Substitutions in an antibody Fv designed against cytochrome C

The target was cytochrome C from Pseudomonadota: MANKTLLITALLCSCTFARAETDARQLVELPEMMQTHMMSNMRDHLQAINEIITYLADGNLDKAAVIAEQRLGMSSLDEHGASHMAGFMPEGMRNAGTEMHKAASRFALKAEEGELLPAYAMLKEITAACVACHAHYRIR

The starting Fv, numbered sequentially along each chain, was: VH: EVQLQQSGPVLVKPGASVKISCKASGYTYDDDVYHWVRQSNGKSLEWIGRIEIDSGKTSYKHNFKDKASLTVDKSSSTAYMELHSLTSEDSAVYYCARSQLAYWGQGTTLTVSS VL: QAVVTQESALTTSPGETVTLTCRSSTGAITGYGKVNWVQEKPDHLFTGLIAGTLFRLPGVPARFSGSLIGDKAALTITGAQTEDEAIYFCALSLNLQYVFGGGTKLTVL

A model of the two together, with the target as the first chain:
Amino acid sequence: MANKTLLITALLCSCTFARAETDARQLVELPEMMQTHMMSNMRDHLQAINEIITYLADGNLDKAAVIAEQRLGMSSLDEHGASHMAGFMPEGMRNAGTEMHKAASRFALKAEEGELLPAYAMLKEITAACVACHAHYRIR
Amino acid sequence: EVQLQQSGPVLVKPGASVKISCKASGYTYDDDVYHWVRQSNGKSLEWIGRIEIDSGKTSYKHNFKDKASLTVDKSSSTAYMELHSLTSEDSAVYYCARSQLAYWGQGTTLTVSS
Amino acid sequence: QAVVTQESALTTSPGETVTLTCRSSTGAITGYGKVNWVQEKPDHLFTGLIAGTLFRLPGVPARFSGSLIGDKAALTITGAQTEDEAIYFCALSLNLQYVFGGGTKLTVL
């Protein structure tokens, strides 16, 4: 009883301490209203990726392409606030953001060709850009 | 921090084409978009279309798809809108805008008169 | 097609707080990044005020703020000044195209 409880407690504490001690991500200080917008963008990205995956799973590559271009692609720069946020971002963060938008536009073009596996291969380019930014930067 | 300078007023006859320029100064980020907007006598604003600075990719409101052609010259930081087959209904003030409609040109008055 | 609706005119006095609204016929305005506020002063002088619903642009006085209120977007001027007399447009991003409201003429007496 006590040994099992102690092990569970020690494991939880170890995970907590390890995560807090190893967060080497660069804090990016945004004006408060930009931080709010960026947080909203991140939630929308997760929703958009889920919708893309859902349409791909249903075999609807045309709708997957539309979602990718409209929500994530280069067509979405204004709604993301890209031009206004760029001046507050480190170059690496800005480049990862630009690559995400470009990758989403490439995915949309590939998905319109109607072949599932080639479209799926382009989807990894989108998520790789997400990972590159999230591995190195934080806004909170 | 971006200033947009448009070409001067234009008077043309029906059926003509015109090309309006929009030169940017002070800011050069390529992750931006030019928008074109017109204002008619009723004070209403109407979005015409957009062009991505980096790729040159365009998108138009449906009723302008055959009316307007957008281009950008990155080396001169200048965007262009060509308007085709003009009629008196195209008489308006035309604006370029940039950075999510933050920065506007001074406007170009187009008069189409027979 | 989508219609964006604004008050046609509002009157306020110096020092008062006034709120302009922007409504979409397509439903509630949600999310950030969809609404931009633009000021038109005499001689067709257009200036951006608010980008992406909330972000006050550089050089715009702090008395201007953007928000979502209920189903609408809002521009609030806290402590209006006589130079704020202008026409205010909201621009809503719908399917990556902008739809403008009819503009609100603000009079500051």
């Amino acid at each position: 009883m006590a040994n099992k409880t102690l092990l569970i407690t020690a494991l939880l504490c170890s995970c907590t301490f390890a995560r807090a001690e190893t967060d080497a991500r660069q804090l990016v200080e945004l004006p408060e209203m930009m931080q709010t917008h960026m947080m909203s963008n991140m939630r929308d990205h997760l929703q958009a990726i889920n919708e893309i995956i859902t349409y791909l799973a249903d075999g609807n590559l045309d709708k997957a392409a539309v979602i990718a271009e409209q929500r994530l692609g280069m067509s979405s720069l204004d709604e993301h606030g890209a031009s206004h946020m760029a001046g507050f971002m480190p170059e690496g963060m800005r480049n990862a953001g630009t690559e995400m938008h470009k990758a989403a536009s490439r995915f949309a073009l590939k998905a319109e060709e109607g072949e599932l596996l080639p479209a799926y291969a382009m989807l990894k380019e989108i998520t790789a850009a997400c990972v590159a930014c999230h591995a190195h930067y934080r806004i909170r | 921090e971006v200033q947009l300078q448009q070409s001067g007023p234009v008077l043309v006859k029906p059926g003509a084409s015109v090309k309006i320029s929009c030169k940017a100064s002070g800011y050069t980020y390529d992750d931006d978009v030019y928008h074109w907007v017109r204002q008619s006598n009723g004070k209403s604003l109407e979005w015409i279309g957009r062009i991505e600075i980096d790729s040159g990719k365009t998108s138009y409101k449906h009723n302008f798809k055959d009316k307007a052609s957008l281009t950008v010259d990155k080396s001169s930081s200048t965007a262009y809108m060509e308007l085709h087959s003009l009629t008196s209904e195209d008489s308006a003030v035309y604006y370029c805008a940039r950075s999510q409609l933050a920065y506007w040109g001074q406007g170009t008055t187009l008069t189409v008169s027979s | 097609q989508a219609v964006v609706t604004q008050e046609s005119a509002l009157t306020t006095s110096p020092g008062e707080t006034v709120t302009l609204t922007c409504r979409s016929s397509t439903g509630a305005i949600t999310g950030y990044g969809k609404v931009n506020w633009v000021q038109e002063k005499p001689d067709h002088l257009f200036t951006g005020l608010i980008a992406g619903t909330l972000f006050r642009l550089p050089g715009v006085p702090a008395r201007f703020s953007g928000s979502l209120i209920g189903d609408k977007a809002a521009l609030t001027i806290t402590g209006a000044q006589t130079e704020d007399e202008a026409i205010y447009f909201c621009a809503l991003s719908l399917n990556l195209q902008y739809v403008f409201g009819g503009g609100t003429k603000l009079t500051v007496l």

Every structure described here, and every gain, loss or lack of change, was estimated by computation rather than measured.

The first mutant, VL Tyr32Gln, was predicted to be helpful. In CDR-L1, the tyrosine had rested against target Thr36, His37 and Ser40, whereas the glutamine lay against target Gln47. Contacts shifted in the other chain too. VH Asp31 moved from target Thr98 to Leu77, VH Val33 met target Asp78, VH Arg50 stopped packing against target Ser75, and VH Glu52 traded its contact with target Met74 for a hydrogen bond to Ser75. Removing the bulky ring may therefore have let the whole Fv settle differently. This mutant became the parent sequence.

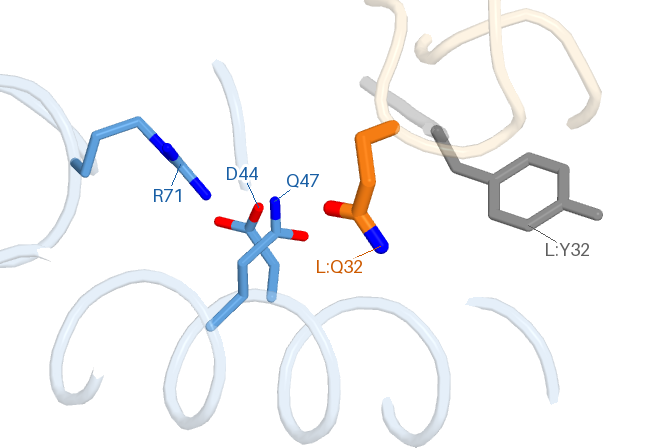
VL Tyr32Gln, with the old binder laid onto the new pose, the old side chain in gray, the new one in orange, and target Asp44, Gln47 and Arg71 in blue. Only one of the repeated predictions is pictured each time, with dashes for its possible hydrogen bonds; the text follows the consensus of the predictions, so the two can differ.

VH His35Pro brought a large predicted loss. The CDR-H1 histidine had formed a hydrogen bond with target Asp78, and with proline the complex could not be modelled reliably. Proline cannot donate that bond and also constrains the backbone, so either the missing interaction or a distorted antibody could have been responsible. The parent sequence was kept.

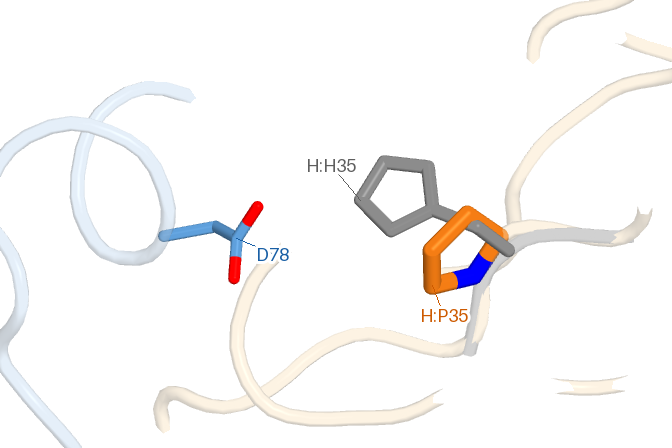
VH His35Pro, laid onto the parent's pose, with target Asp78.

With VH Asp31Tyr, predicted affinity was higher. The aspartate in CDR-H1 had packed only against target Leu77, while the tyrosine spanned target Met74, Leu77 and Thr98. A broad aromatic ring plausibly suited this largely nonpolar patch better than a short, charged side chain did. Although VH Ser99 gave up a hydrogen bond to target Ser83, the substitution joined VL Tyr32Gln in the parent sequence.

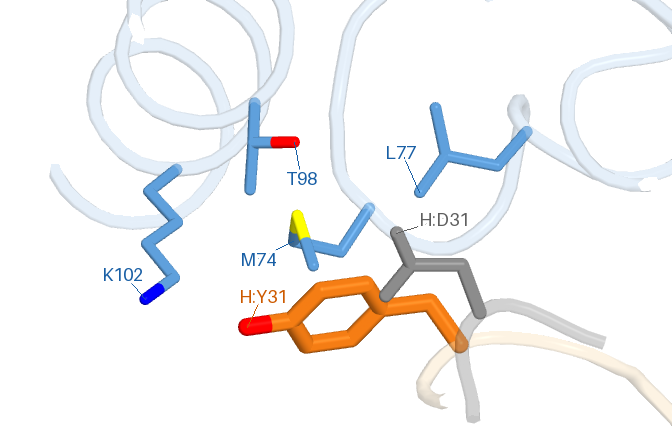
VH Asp31Tyr with target Met74, Leu77, Thr98 and Lys102.

At the same position, VH Tyr31Phe left predicted affinity about where it was. Phenylalanine kept the contacts with target Met74, Leu77 and Thr98 and added Lys102. Elsewhere, VH Gln100 met target His84, and VL Gln32 lost a hydrogen bond that it made to target Glu51 in the parent. The tyrosine's hydroxyl thus seemed dispensable, but removing it offered no advantage, and tyrosine stayed.

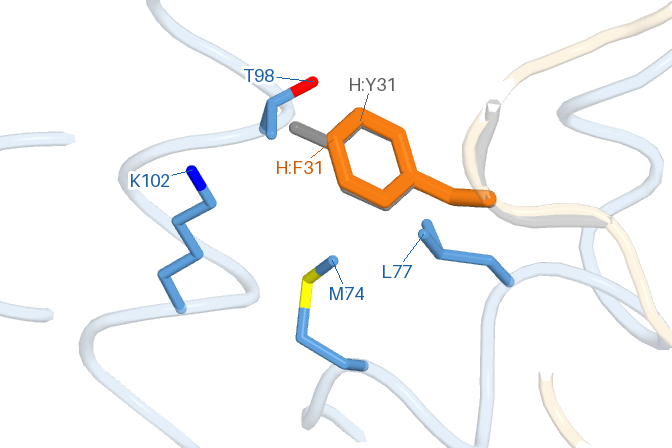
VH Tyr31Phe with target Met74, Leu77, Thr98 and Lys102.

VH Arg50Tyr, in CDR-H2, was predicted to be harmful. Arginine had donated a hydrogen bond to the backbone of target Ser75, a residue that tyrosine only grazed. New hydrogen bonds joined VH Lys57 to target Ser75 and VH Ser99 to target Ser83, while the one between VL Gln32 and target Glu51 disappeared. The long, flexible arginine probably reached a backbone carbonyl in a way the rigid ring could not, and it was retained.

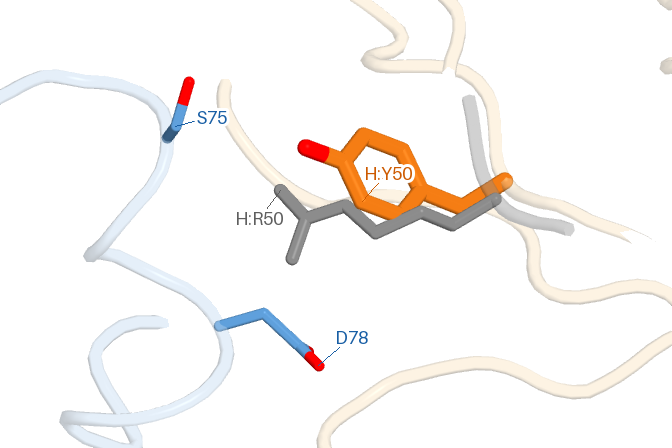
VH Arg50Tyr with target Ser75 and Asp78.

Predicted affinity was much lower for VL Leu57Lys. The CDR-L2 leucine had lain against target His84, but lysine found no lasting partner. VH Tyr103 also left that histidine, and packing was lost between VH Gln100 and target Gly81 and between VH Glu52 and target Ser75. New contacts, including VL Ala51 against target His84 and a salt bridge from VL Lys34 to target Glu79, did not compensate. The histidine ring apparently favored a nonpolar neighbor over a charged one, and the leucine stayed.

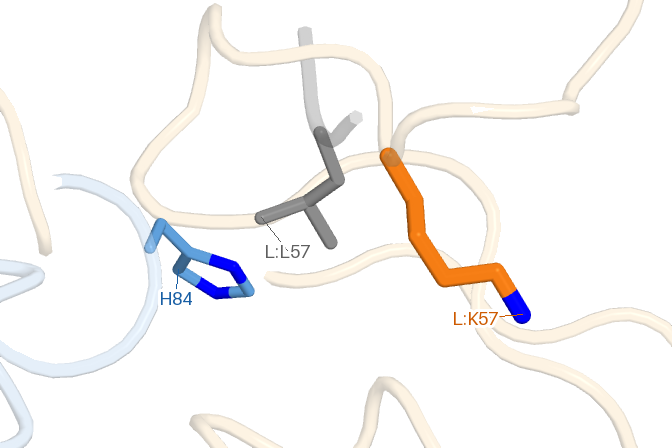
VL Leu57Lys with target His84.

VH Tyr31Gly gave a predicted loss. Where the ring had covered target Met74, Leu77 and Thr98, glycine made only glancing contact with Leu77. The hydrogen bond from VH Ser99 to target Ser83 returned, but leaving the patch uncovered seemed to cost more, and glycine may also have loosened the loop. The substitution was dropped.

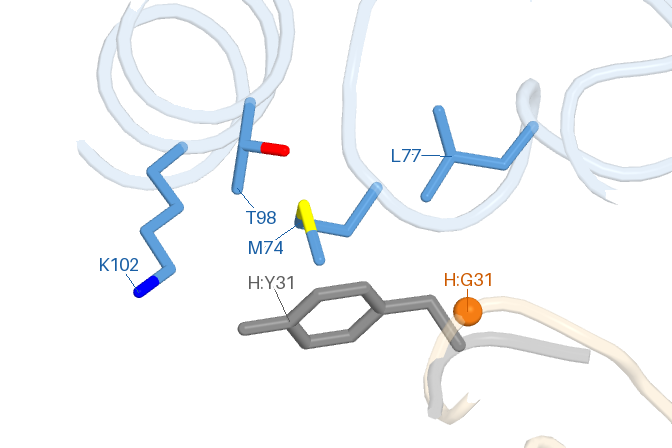
VH Tyr31Gly with target Met74, Leu77, Thr98 and Lys102.

In CDR-L2, VL Phe55Ile lowered predicted affinity. Phenylalanine had stretched along a target helix, over Met33, Thr36, His37 and Ser40, whereas isoleucine reached Met34 and His37. Target His84 lost its contacts with VH Tyr103 and VL Pro58, although VL Lys34 gained a salt bridge to target Glu79 and VL Tyr98 a hydrogen bond to target Asp78. Both side chains are hydrophobic, so the ring's size and flat shape were probably what mattered. The parent sequence kept its phenylalanine.

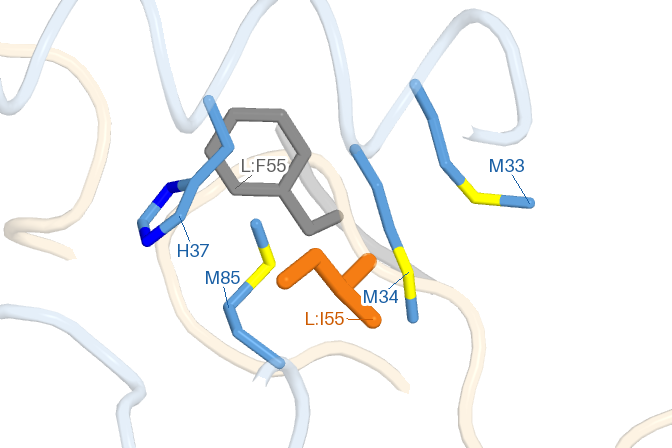
VL Phe55Ile, with the old binder laid onto the new pose, beside target Met33, Met34, His37 and Met85.

VH Glu52His was predicted to be very harmful. This CDR-H2 glutamate had sat close to the like charge of target Glu69, but it had also packed against target Ser75 and formed a hydrogen bond with it. Histidine kept the packing without the bond. Elsewhere, VL Gln32 lost its bond to target Glu51, and VH Ser99 gained one to target Ser83. The carboxylate's hold on target Ser75 may well have outweighed any repulsion, and the glutamate remained.

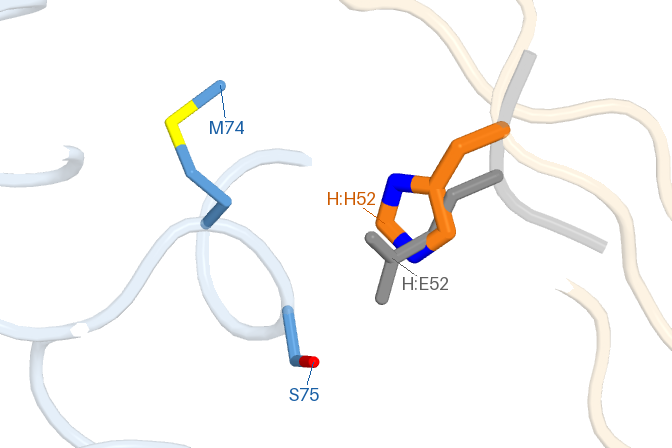
VH Glu52His with target Met74 and Ser75.

The substitution VH Tyr27His was predicted to be harmless. The CDR-H1 tyrosine had merely brushed target Ser83, Ala86 and Gly87, and histidine made no persistent contact. There seemed to be little to lose at this edge of the interface, and with nothing gained, the parent sequence was unchanged.

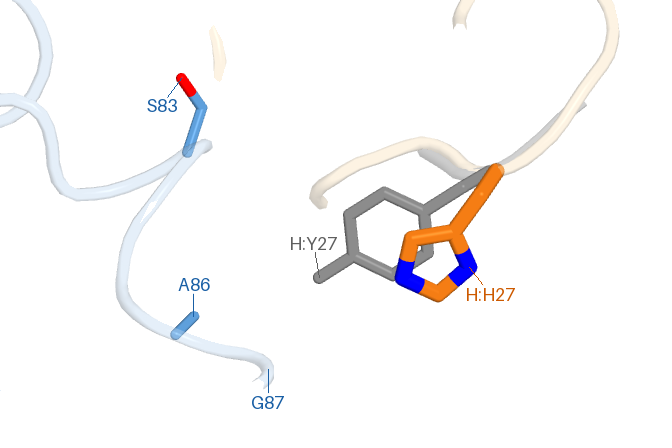
VH Tyr27His with target Ser83, Ala86 and Gly87.

For VL Leu96Phe, in CDR-L3, the result was a predicted loss. Leucine had fitted against target Gln70 and Ser75, while phenylalanine kept Gln70 and exchanged Ser75 for Glu79. VH Lys57 gained a hydrogen bond to target Ser75, and VL Gln32 lost its bond to target Glu51. The larger ring may have fitted this polar surface less well, particularly beside a carboxylate that prefers water. It was not carried forward.

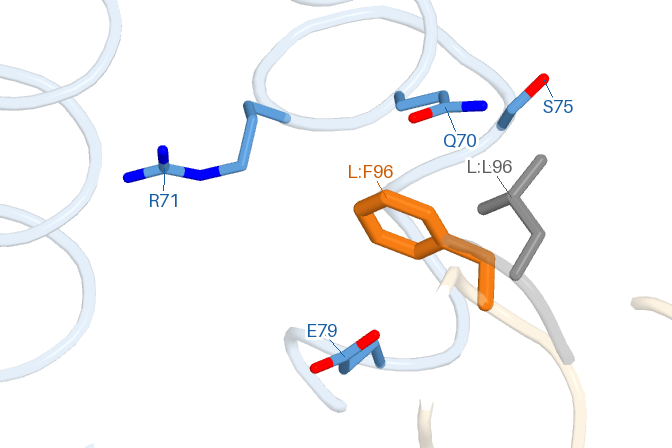
VL Leu96Phe with target Gln70, Arg71, Ser75 and Glu79.

VL Gln32Gly made little difference to predicted affinity. In the current parent, the glutamine formed hydrogen bonds with target Glu51 and Arg71, and glycine held on to nothing. Such bonds can be worth little when water can replace them. The result suggested that the earlier gain here came more from removing tyrosine than from adding glutamine, and that losing the bond to target Glu51 did not explain the losses in other mutants. Glutamine stayed in the parent sequence.

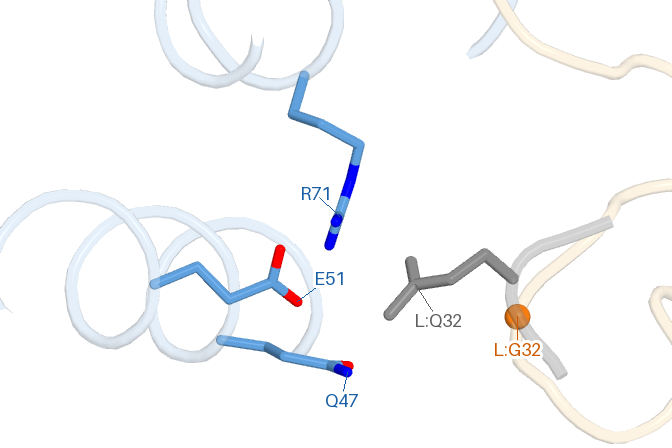
VL Gln32Gly with target Gln47, Glu51 and Arg71.

With VH Tyr31Asn, predicted affinity was lower. Asparagine still touched target Met74 and Leu77 but fell short of Thr98. Aspartate, glycine and asparagine had all fared worse than tyrosine, while phenylalanine had matched it, which pointed to a need for a large ring covering the whole patch at once. Tyrosine was kept.

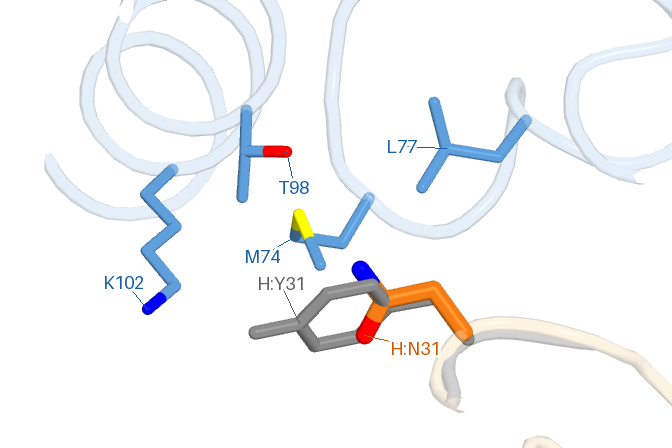
VH Tyr31Asn with target Met74, Leu77, Thr98 and Lys102.

VH Ser99Arg, in CDR-H3, produced a large predicted loss. Serine had taken part in a backbone hydrogen bond with target His84, and the arginine mutant could not be placed on the target with any certainty. Its contacts therefore offered no explanation, though a long, charged side chain may have had no room where the backbone approached so closely. The parent sequence retained serine.

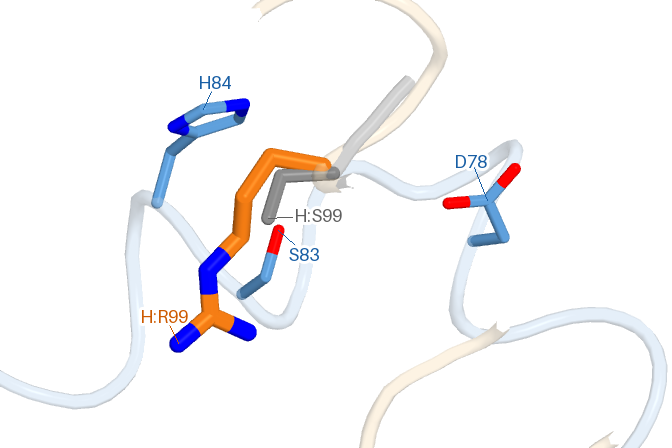
VH Ser99Arg, laid onto the parent's pose, with target Asp78, Ser83 and His84.

VH Tyr27Leu was predicted to be neutral. Leucine gave up the tyrosine's faint contacts with target Ser83, Ala86 and Gly87 and formed no stable ones of its own. VH Gln100 picked up target His84, and VL Gln32 released target Glu51. A ring appeared unnecessary at this position, but the substitution was not adopted.

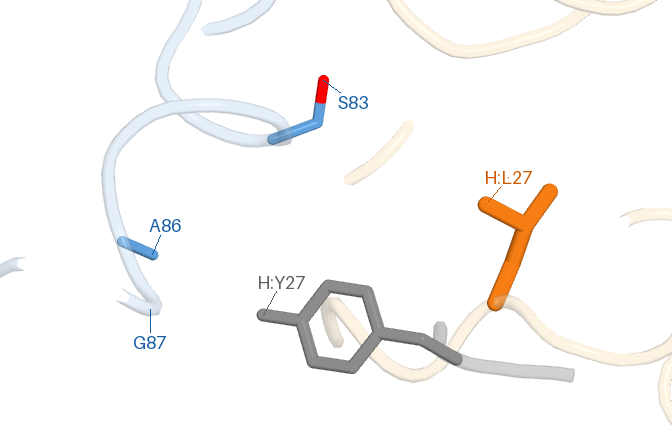
VH Tyr27Leu with target Ser83, Ala86 and Gly87.

VH Tyr27Phe brought essentially no predicted change. Phenylalanine did not maintain the tyrosine's light touch on target Ser83, Ala86 and Gly87. Histidine, leucine and phenylalanine had all been tolerated, as would be expected if this side chain contributed little to binding. The parent sequence stood.

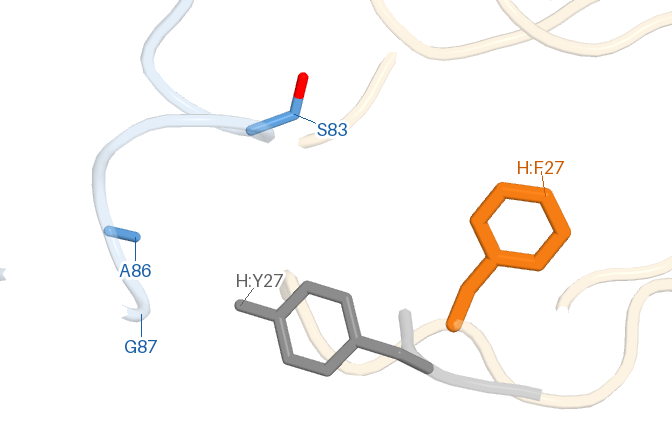
VH Tyr27Phe with target Ser83, Ala86 and Gly87.

The best design overall was VL Tyr32Gln/VH Asp31Tyr, with a predicted affinity much higher than that of the starting Fv and a confidently modelled interface: VH: EVQLQQSGPVLVKPGASVKISCKASGYTYDYDVYHWVRQSNGKSLEWIGRIEIDSGKTSYKHNFKDKASLTVDKSSSTAYMELHSLTSEDSAVYYCARSQLAYWGQGTTLTVSS VL: QAVVTQESALTTSPGETVTLTCRSSTGAITGQGKVNWVQEKPDHLFTGLIAGTLFRLPGVPARFSGSLIGDKAALTITGAQTEDEAIYFCALSLNLQYVFGGGTKLTVL

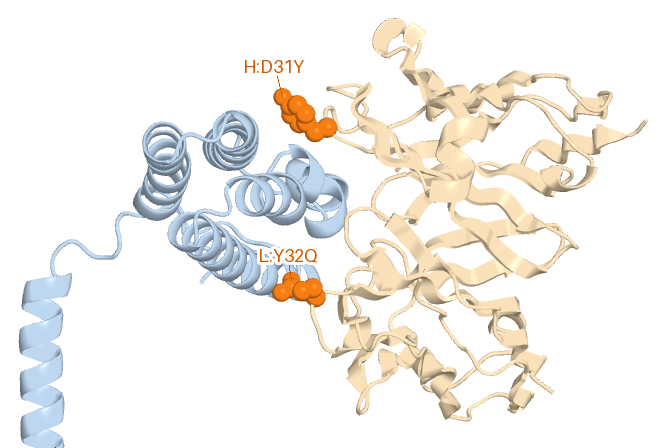
The whole final complex, with the target in pale blue, the binder in pale orange, and the side chains of VL Gln32 and VH Tyr31 as orange spheres.

Against this largely helical site, the predictions favored well-fitted nonpolar side chains around a set of polar contacts. The packing called for an aromatic ring, tyrosine or phenylalanine, at VH position 31 over target Met74, Leu77 and Thr98. It also called for VL Phe55 along the target helix from Met33 to Ser40, VL Leu57 against target His84, and VL Leu96 against target Gln70 and Ser75. The favored hydrogen bonds ran from VH His35 to target Asp78, from VH Arg50 and VH Glu52 to target Ser75, and from the backbone of the small VH Ser99 to target His84. VH position 27 accepted every replacement tried, and VL position 32 did about as well with glycine as with glutamine.

The predictions argued against tyrosine at VL position 32, small side chains at VH position 31, isoleucine at VL position 55, and aromatic rings at VH position 50 or VL position 96. Above all, they disfavored proline at VH position 35, histidine at VH position 52, and long, positively charged side chains near target His84, whether at VL position 57 or VH position 99.